Researcher: The target is an R3H domain-containing protein from Armatimonadota, possibly a single domain of it: MVNTNNDIEAVKEKTRQFAEDLAASAAPDLDLSARMTVEEPEGITIAFEGADAPYMVGRNGQILDAIGFIAGQIINRRGNARLRILFDADNYRQKREETLTKLATELGEQVLATGQEAVLDPLSPMERRIIHNIIAEMPGLQTYSEGMEPDRYIIISPA

The starting minibinder is: EEEEEEQKKVIEKLKKALKDIFSGVFPDVEKIVEEFIESQLNNTDFLDQVEAFAQILKEIAPQASNKETIPVRVMYSLLKKFIKVLQ

A model of the two together, with the target as the first chain:
Amino acid sequence: MVNTNNDIEAVKEKTRQFAEDLAASAAPDLDLSARMTVEEPEGITIAFEGADAPYMVGRNGQILDAIGFIAGQIINRRGNARLRILFDADNYRQKREETLTKLATELGEQVLATGQEAVLDPLSPMERRIIHNIIAEMPGLQTYSEGMEPDRYIIISPA
Amino acid sequence: EEEEEEQKKVIEKLKKALKDIFSGVFPDVEKIVEEFIESQLNNTDFLDQVEAFAQILKEIAPQASNKETIPVRVMYSLLKKFIKVLQ
Repeated sequence: MVNTNNDIEAVKEKTRQFAEDLAASAAPDLDLSARMTVEEPEGITIAFEGADAPYMVGRNGQILDAIGFIAGQIINRRGNARLRILFDADNYRQKREETLTKLATELGEQVLATGQEAVLDPLSPMERRIIHNIIAEMPGLQTYSEGMEPDRYIIISPA
Repeated sequence: EEEEEEQKKVIEKLKKALKDIFSGVFPDVEKIVEEFIESQLNNTDFLDQVEAFAQILKEIAPQASNKETIPVRVMYSLLKKFIKVLQ
């Protein structure tokens, strides 16, 4: 499927309007709104904002992911344009990345100090990539993944 | 036959799960749930994802706080909007 700039911009505006309407109609008595915060050539991120936005995250962001999946089915149903839609709330995406960065750094230092590998709990492919990227900047360390999704996990070991 | 009967059981289980989740927050949810599921009977991949989401919402449904039901409210609004788009 080939997207044109006009088609993509129209879908982005429709998605923004949809997200604002969703926030307003679902919780009219709550402090919840939606705004487009990241724009890419074929993707957007919509953030729920307001004092009540944290309730939209769920465990490990799974509420955000589910909303995005269903909303994507609605938005992409009618046109030739295919838009990747990611939902965020309470700056969760950045907070999660910061948390994983701190964890990887701390475990990497521990592995260097002890010579013993560290095994992390299962993480998503995106989360494992964050760990990989952090450890790649730390001399003397390597990472590899084991197991099958959704139980696939990453190991930090001496190089 | 056997496959059709098993699919029917899965569909009825999903309908019940969504009705239980939404009825904790809203009255008269049966029509919306029925209409949504019946509209998507040919889209098994989508319904599998909705079932996964329903499981997530079940973990929230026993919450005491009105604010903790926000994801349930948003999901219900999504389903209503989904049905509207199909018409």

Modeller: Every structure and outcome here reflects a computed picture of the interface rather than a laboratory measurement.

Researcher: What does Gln49Met do in binder helix 3?

Modeller: It is expected to reduce affinity. Gln49 rests against target Phe69, whereas methionine finds no lasting partner. The binder repositions, and its Phe46 leaves target Phe69 and Gln73, so the more hydrophobic side chain brings no extra packing here.

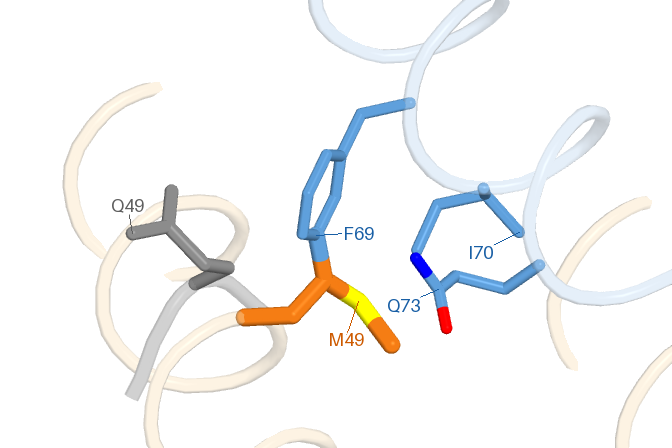
Gln49Met is shown with the old side chain in gray, the new in orange, and target Phe69, Ile70 and Gln73 in blue. These views use one predicted model apiece and draw its polar contacts as dashes; a bond that most other predictions lack is treated as absent in the text.

Researcher: What about Leu78Phe/Leu86Val in helix 4?

Modeller: Predicted affinity is much lower. Leu78 sits among target Phe18, Leu22, Ile67, Ile70 and Ala71, while Leu86 meets target Arg77. The mutant cannot be placed reliably. A rigid ring may crowd that hydrophobic pocket, but either mutation could be responsible.

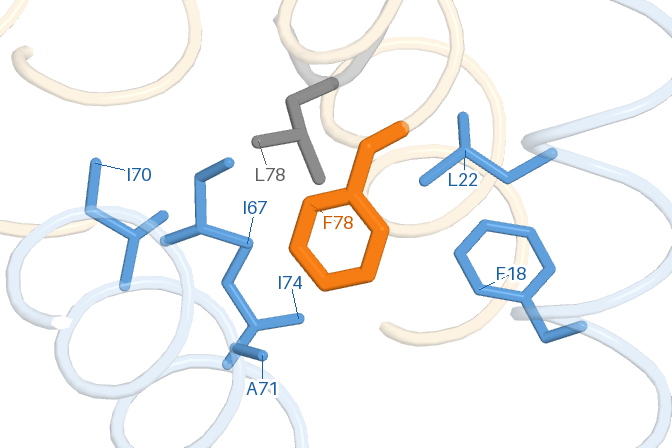
Leu78Phe is shown with target Phe18, Leu22, Ile67, Ile70, Ala71 and Ile74.

Researcher: And Phe82Ile, on the same helix?

Modeller: This lowers predicted affinity. Phenylalanine spans target Gln73 and Ile74, but isoleucine reaches only Ile74, probably because a short, branched side chain covers less surface than a ring.

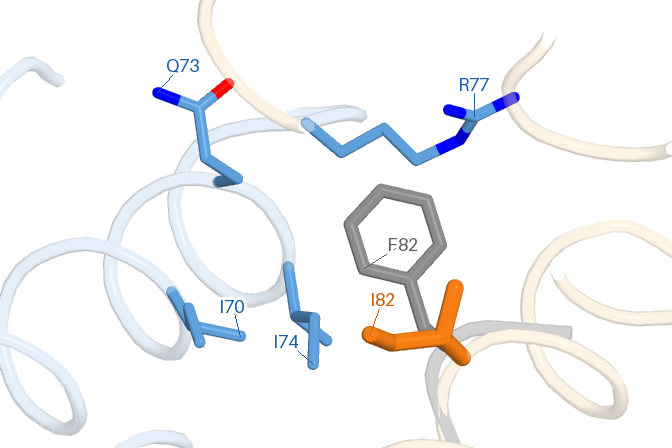
Phe82Ile appears with target Ile70, Gln73, Ile74 and Arg77.

Researcher: How does Pro71Met fare, early in helix 4?

Modeller: It is expected to reduce affinity sharply. Proline lies against target Ile63. With methionine, no trustworthy bound arrangement emerges, so there are no new contacts to explain the loss.

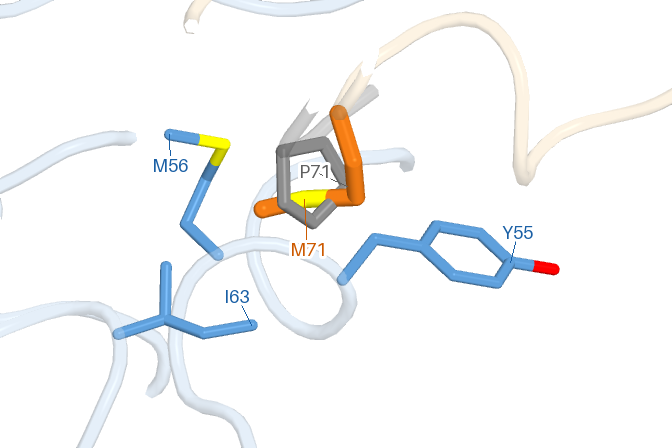
Pro71Met is drawn with target Tyr55, Met56 and Ile63.

Researcher: What comes of Ile56Leu/Val74Met, in helices 3 and 4?

Modeller: Predicted affinity is lower. Ile56 contacts target Gln62 and Ile63, while leucine only grazes Gln62. Binder Met74 keeps valine's target partners Leu22, Ala26 and Met56, but trades Ile67 for Ala23. Both sites stay hydrophobic, which suggests a poorer shape match at one or both.

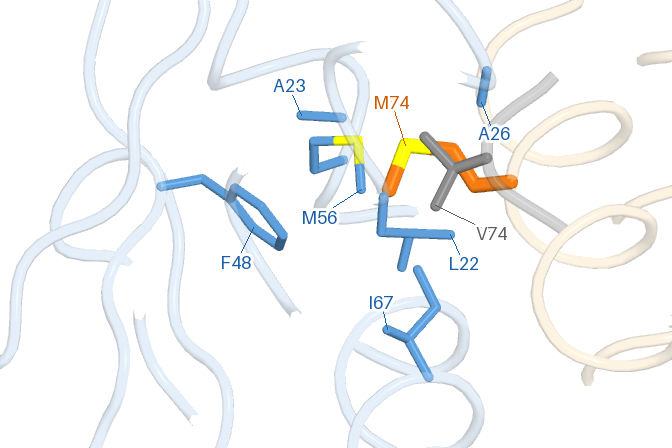
Val74Met is shown with target Leu22, Ala23, Ala26, Phe48, Met56 and Ile67.

Researcher: And Phe53Met, in helix 3?

Modeller: It is expected to enhance affinity, and this design becomes the template for further mutations. Phenylalanine touches target Ala66 and Ile70. Methionine keeps only Ala66, while binder Met75 gains target Ile67. A flexible side chain in place of the ring may let the neighbouring helix settle better.

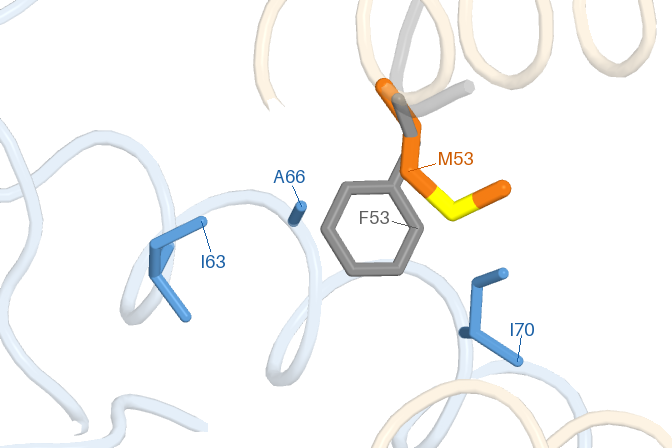
Phe53Met appears with target Ile63, Ala66 and Ile70.

Researcher: What does Glu2Ser/Phe82Tyr do to that template?

Modeller: Predicted affinity is lower. Binder position 2, in helix 1, has no persistent partner either way, and tyrosine meets target Gln73 and Ile74 just as phenylalanine does. The contacts do not explain the drop, though partly burying a hydroxyl could carry a cost.

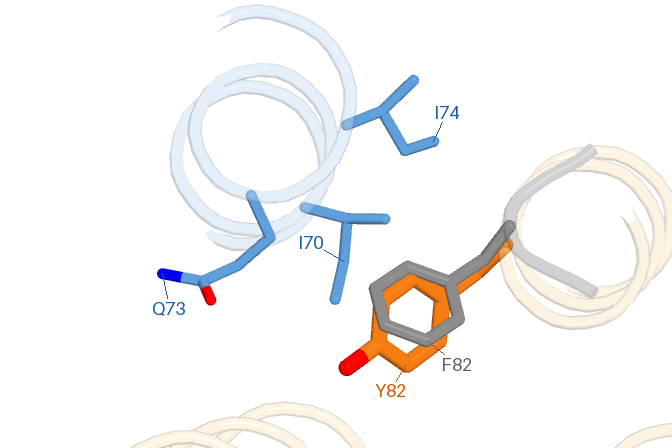
Phe82Tyr is drawn with target Ile70, Gln73 and Ile74.

Researcher: How about Val74Ile/Leu86Pro, both in helix 4?

Modeller: The pair is expected to reduce affinity greatly. Binder position 74 keeps target Met56 but exchanges Leu22 and Ala26 for Ile67. At position 86, a faint touch on target Arg77 gives way to a backbone hydrogen bond with Arg78. The binder also moves, drawing its Phe46 and Gln49 off target Phe69. Extra bulk or a proline-distorted helix end might be responsible.

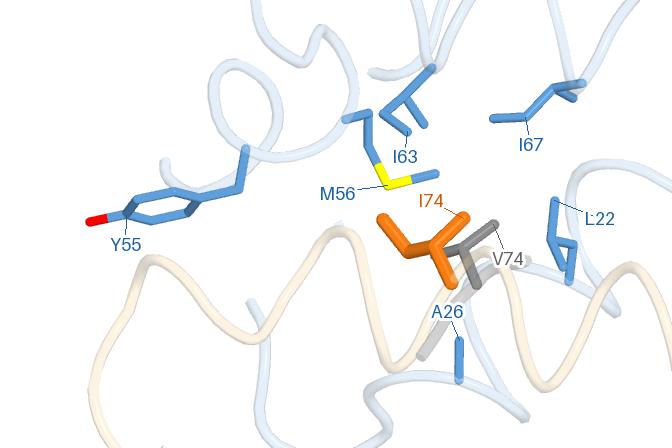
Val74Ile is shown with target Leu22, Ala26, Tyr55, Met56, Ile63 and Ile67.

Researcher: And Pro71Gln/Val85Glu, also in helix 4?

Modeller: Predicted affinity is higher, so both join Phe53Met in the template. Gln71 keeps proline's contact with target Ile63 and adds a hydrogen bond to the backbone of target Tyr55, one that methionine's side chain could not donate. Glu85 retains valine's contact with target Arg77 and forms a salt bridge with Arg78.

The binder also reorients: its helix 1 residues Lys9 and Val10 replace Phe46 and Gln49 at the target's Phe69 and Gln73 patch. The new polar bonds plausibly help, but this step cannot divide the credit between the mutations.

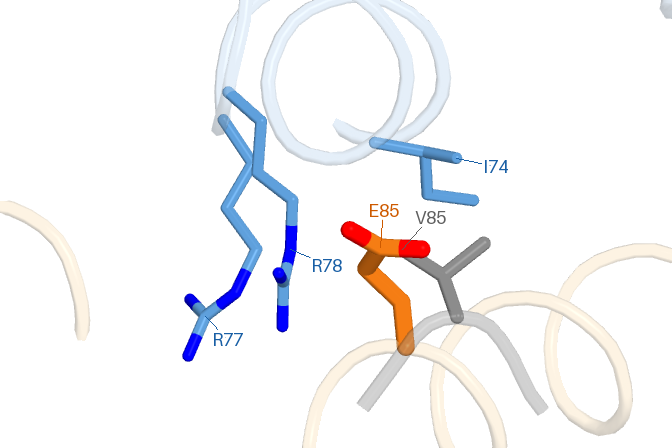
Val85Glu appears with target Ile74, Arg77 and Arg78.

Researcher: What happens with Asp48Asn/Ile70Met, in helices 3 and 4?

Modeller: Predicted affinity is far lower. Binder Ile70 nestles among target Ala26, Leu30, Leu32, Asp52, Tyr55 and Met56, and methionine retains only Leu30. Binder position 48 makes no lasting contact in either form. Lost packing is a plausible cause, although the mutations are not separated.

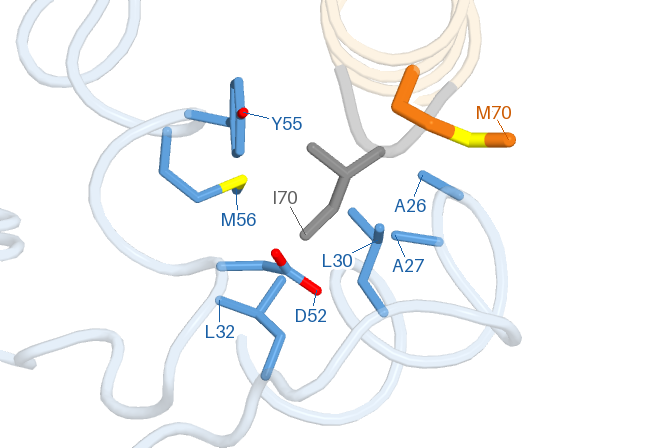
Binder Ile70Met is drawn with target Ala26, Ala27, Leu30, Leu32, Asp52, Tyr55 and Met56.

Researcher: And Glu34Lys/Lys67Glu, in helices 2 and 4?

Modeller: These charge reversals are expected to reduce affinity. Binder position 34 has no regular partner, and position 67 touches target Tyr55 before and after. The contacts leave the result unexplained, though longer-range electrostatics could contribute.

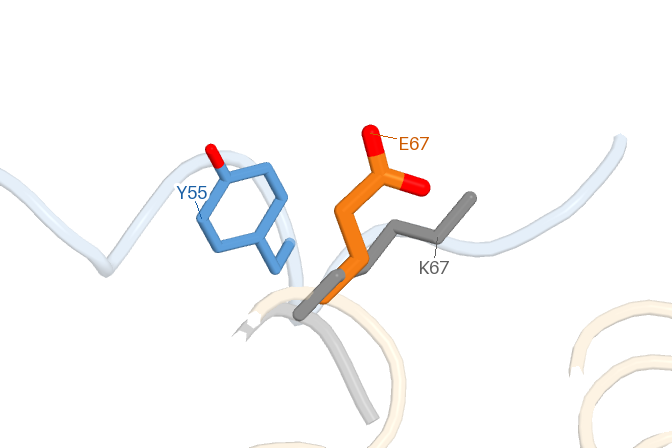
Lys67Glu is shown with target Tyr55.

Researcher: What does Glu30Val do in helix 2?

Modeller: Predicted affinity is essentially unchanged, and the template keeps Glu30. Valine gives up the salt bridge to target Arg59, while binder Val10 gains target Ile70. Either the bridge is worth little, as is common near solvent, or the new packing offsets its loss.

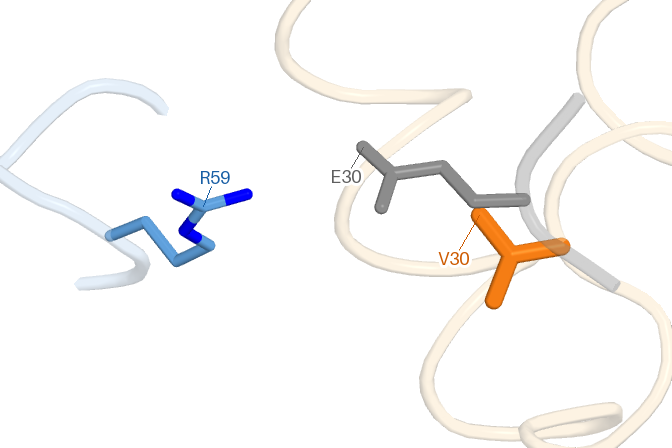
Glu30Val appears with target Arg59.

Researcher: How does Asp20Pro fare in helix 1?

Modeller: It is expected to reduce affinity substantially. Aspartate lies against target Arg59 and hydrogen-bonds to its backbone, whereas proline touches target Gln62. The binder sits differently, with its Lys9, Lys13 and Ile70 losing target Phe69, Ala66 and Asp52, respectively. Beyond removing the bond, proline probably disturbs the helix.

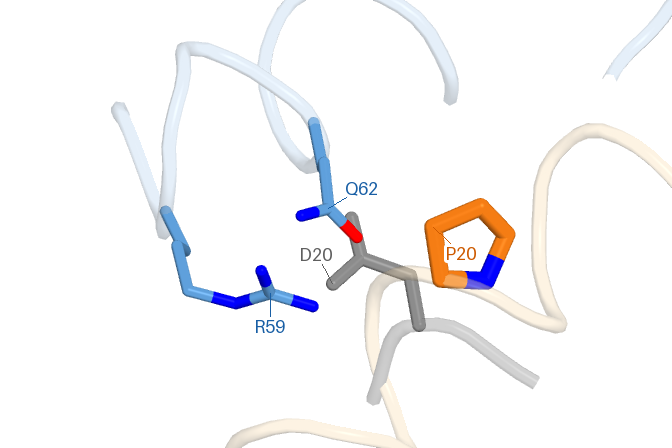
Asp20Pro is shown with target Arg59 and Gln62, with the old binder overlaid on the new pose.

Researcher: What about Val10Gln/Ile70Tyr, in helices 1 and 4?

Modeller: Predicted affinity is much lower. Gln10 keeps target Phe69 but loses Gln73. Tyr70 holds target Leu30, Tyr55 and Met56 but loses Ala26, Leu32 and Asp52. The ring may fit isoleucine's pocket poorly, and polar glutamine may be a worse partner for an aromatic patch. Their separate effects are unknown.

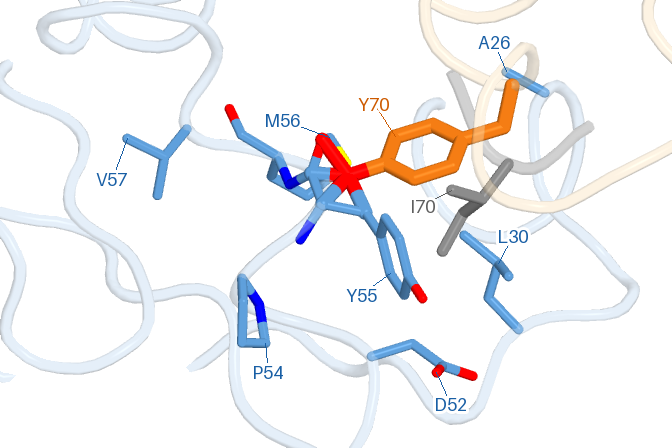
Binder Ile70Tyr is drawn with target Ala26, Leu30, Asp52, Pro54, Tyr55, Met56 and Val57.

Researcher: And Val10Asn/Glu30Gln, in helices 1 and 2?

Modeller: This step is expected to reduce affinity sharply. Asn10 keeps target Phe69 but loses Gln73, Gln30 loses the salt bridge to target Arg59, and binder Lys13 leaves target Ala66. Glu30Val sheds the same bridge with little effect, which casts suspicion on asparagine, a polar residue and poor helix former, without isolating it.

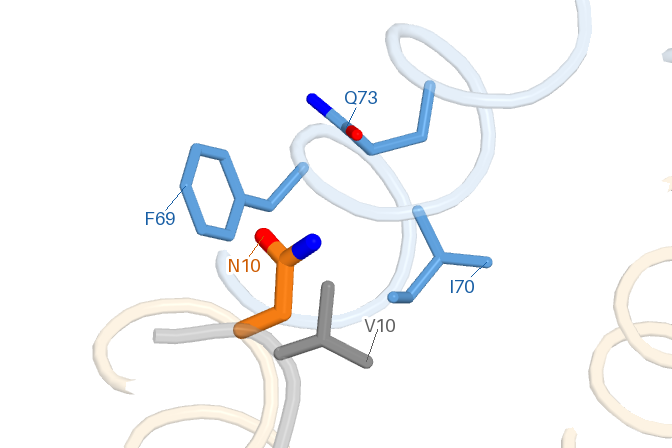
Val10Asn appears with target Phe69, Ile70 and Gln73.

Researcher: Which design comes out best overall?

Modeller: The template carrying Phe53Met/Pro71Gln/Val85Glu has a confidently modelled interface and much higher predicted affinity than the start. Its sequence is: EEEEEEQKKVIEKLKKALKDIFSGVFPDVEKIVEEFIESQLNNTDFLDQVEAMAQILKEIAPQASNKETIQVRVMYSLLKKFIKELQ

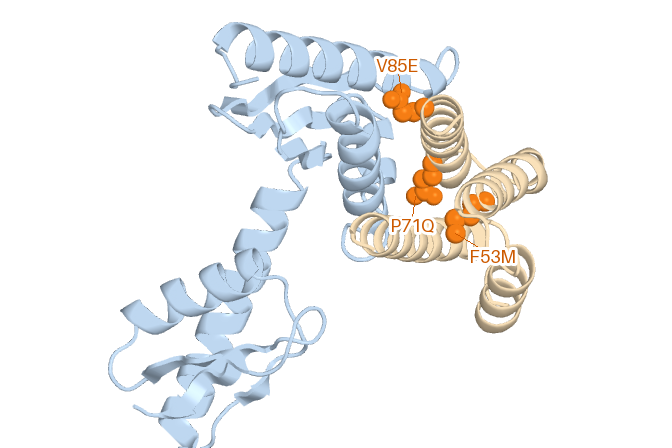
The whole final complex shows the target in pale blue, the binder in pale orange, and the Phe53Met/Pro71Gln/Val85Glu side chains as orange spheres.

Researcher: What does this target want from a binder?

Modeller: The predictions favor a closely fitted hydrophobic face on binder helix 4. That means branched Ile70 in the target pocket around Leu30, Tyr55 and Met56, compact Val74 against target Leu22 and Met56, Leu78 among target Phe18, Leu22, Ile67 and Ile70, and the Phe82 ring across target Ile70, Gln73 and Ile74.

Polar partners border that face. Binder Gln71 and Asp20 hydrogen-bond to the target backbone at Tyr55 and Arg59, while binder Glu85, Arg73 and Lys13 pair with target Arg78, Asp29 and Asp65, respectively. Helix 1 covers target Phe69, where small, nonpolar binder Val10 appears preferred. Binder Met53 helps in the earlier orientation but is not among the final contacts, and the binder's Glu30 salt bridge looks dispensable.

The predictions argue against proline at binder position 20 and, in the starting orientation, methionine at 49 or 71 and isoleucine at 82. They also disfavor replacing binder Ile70, enlarging positions 74 or 78, or making position 10 polar, although those warnings rest on paired mutations.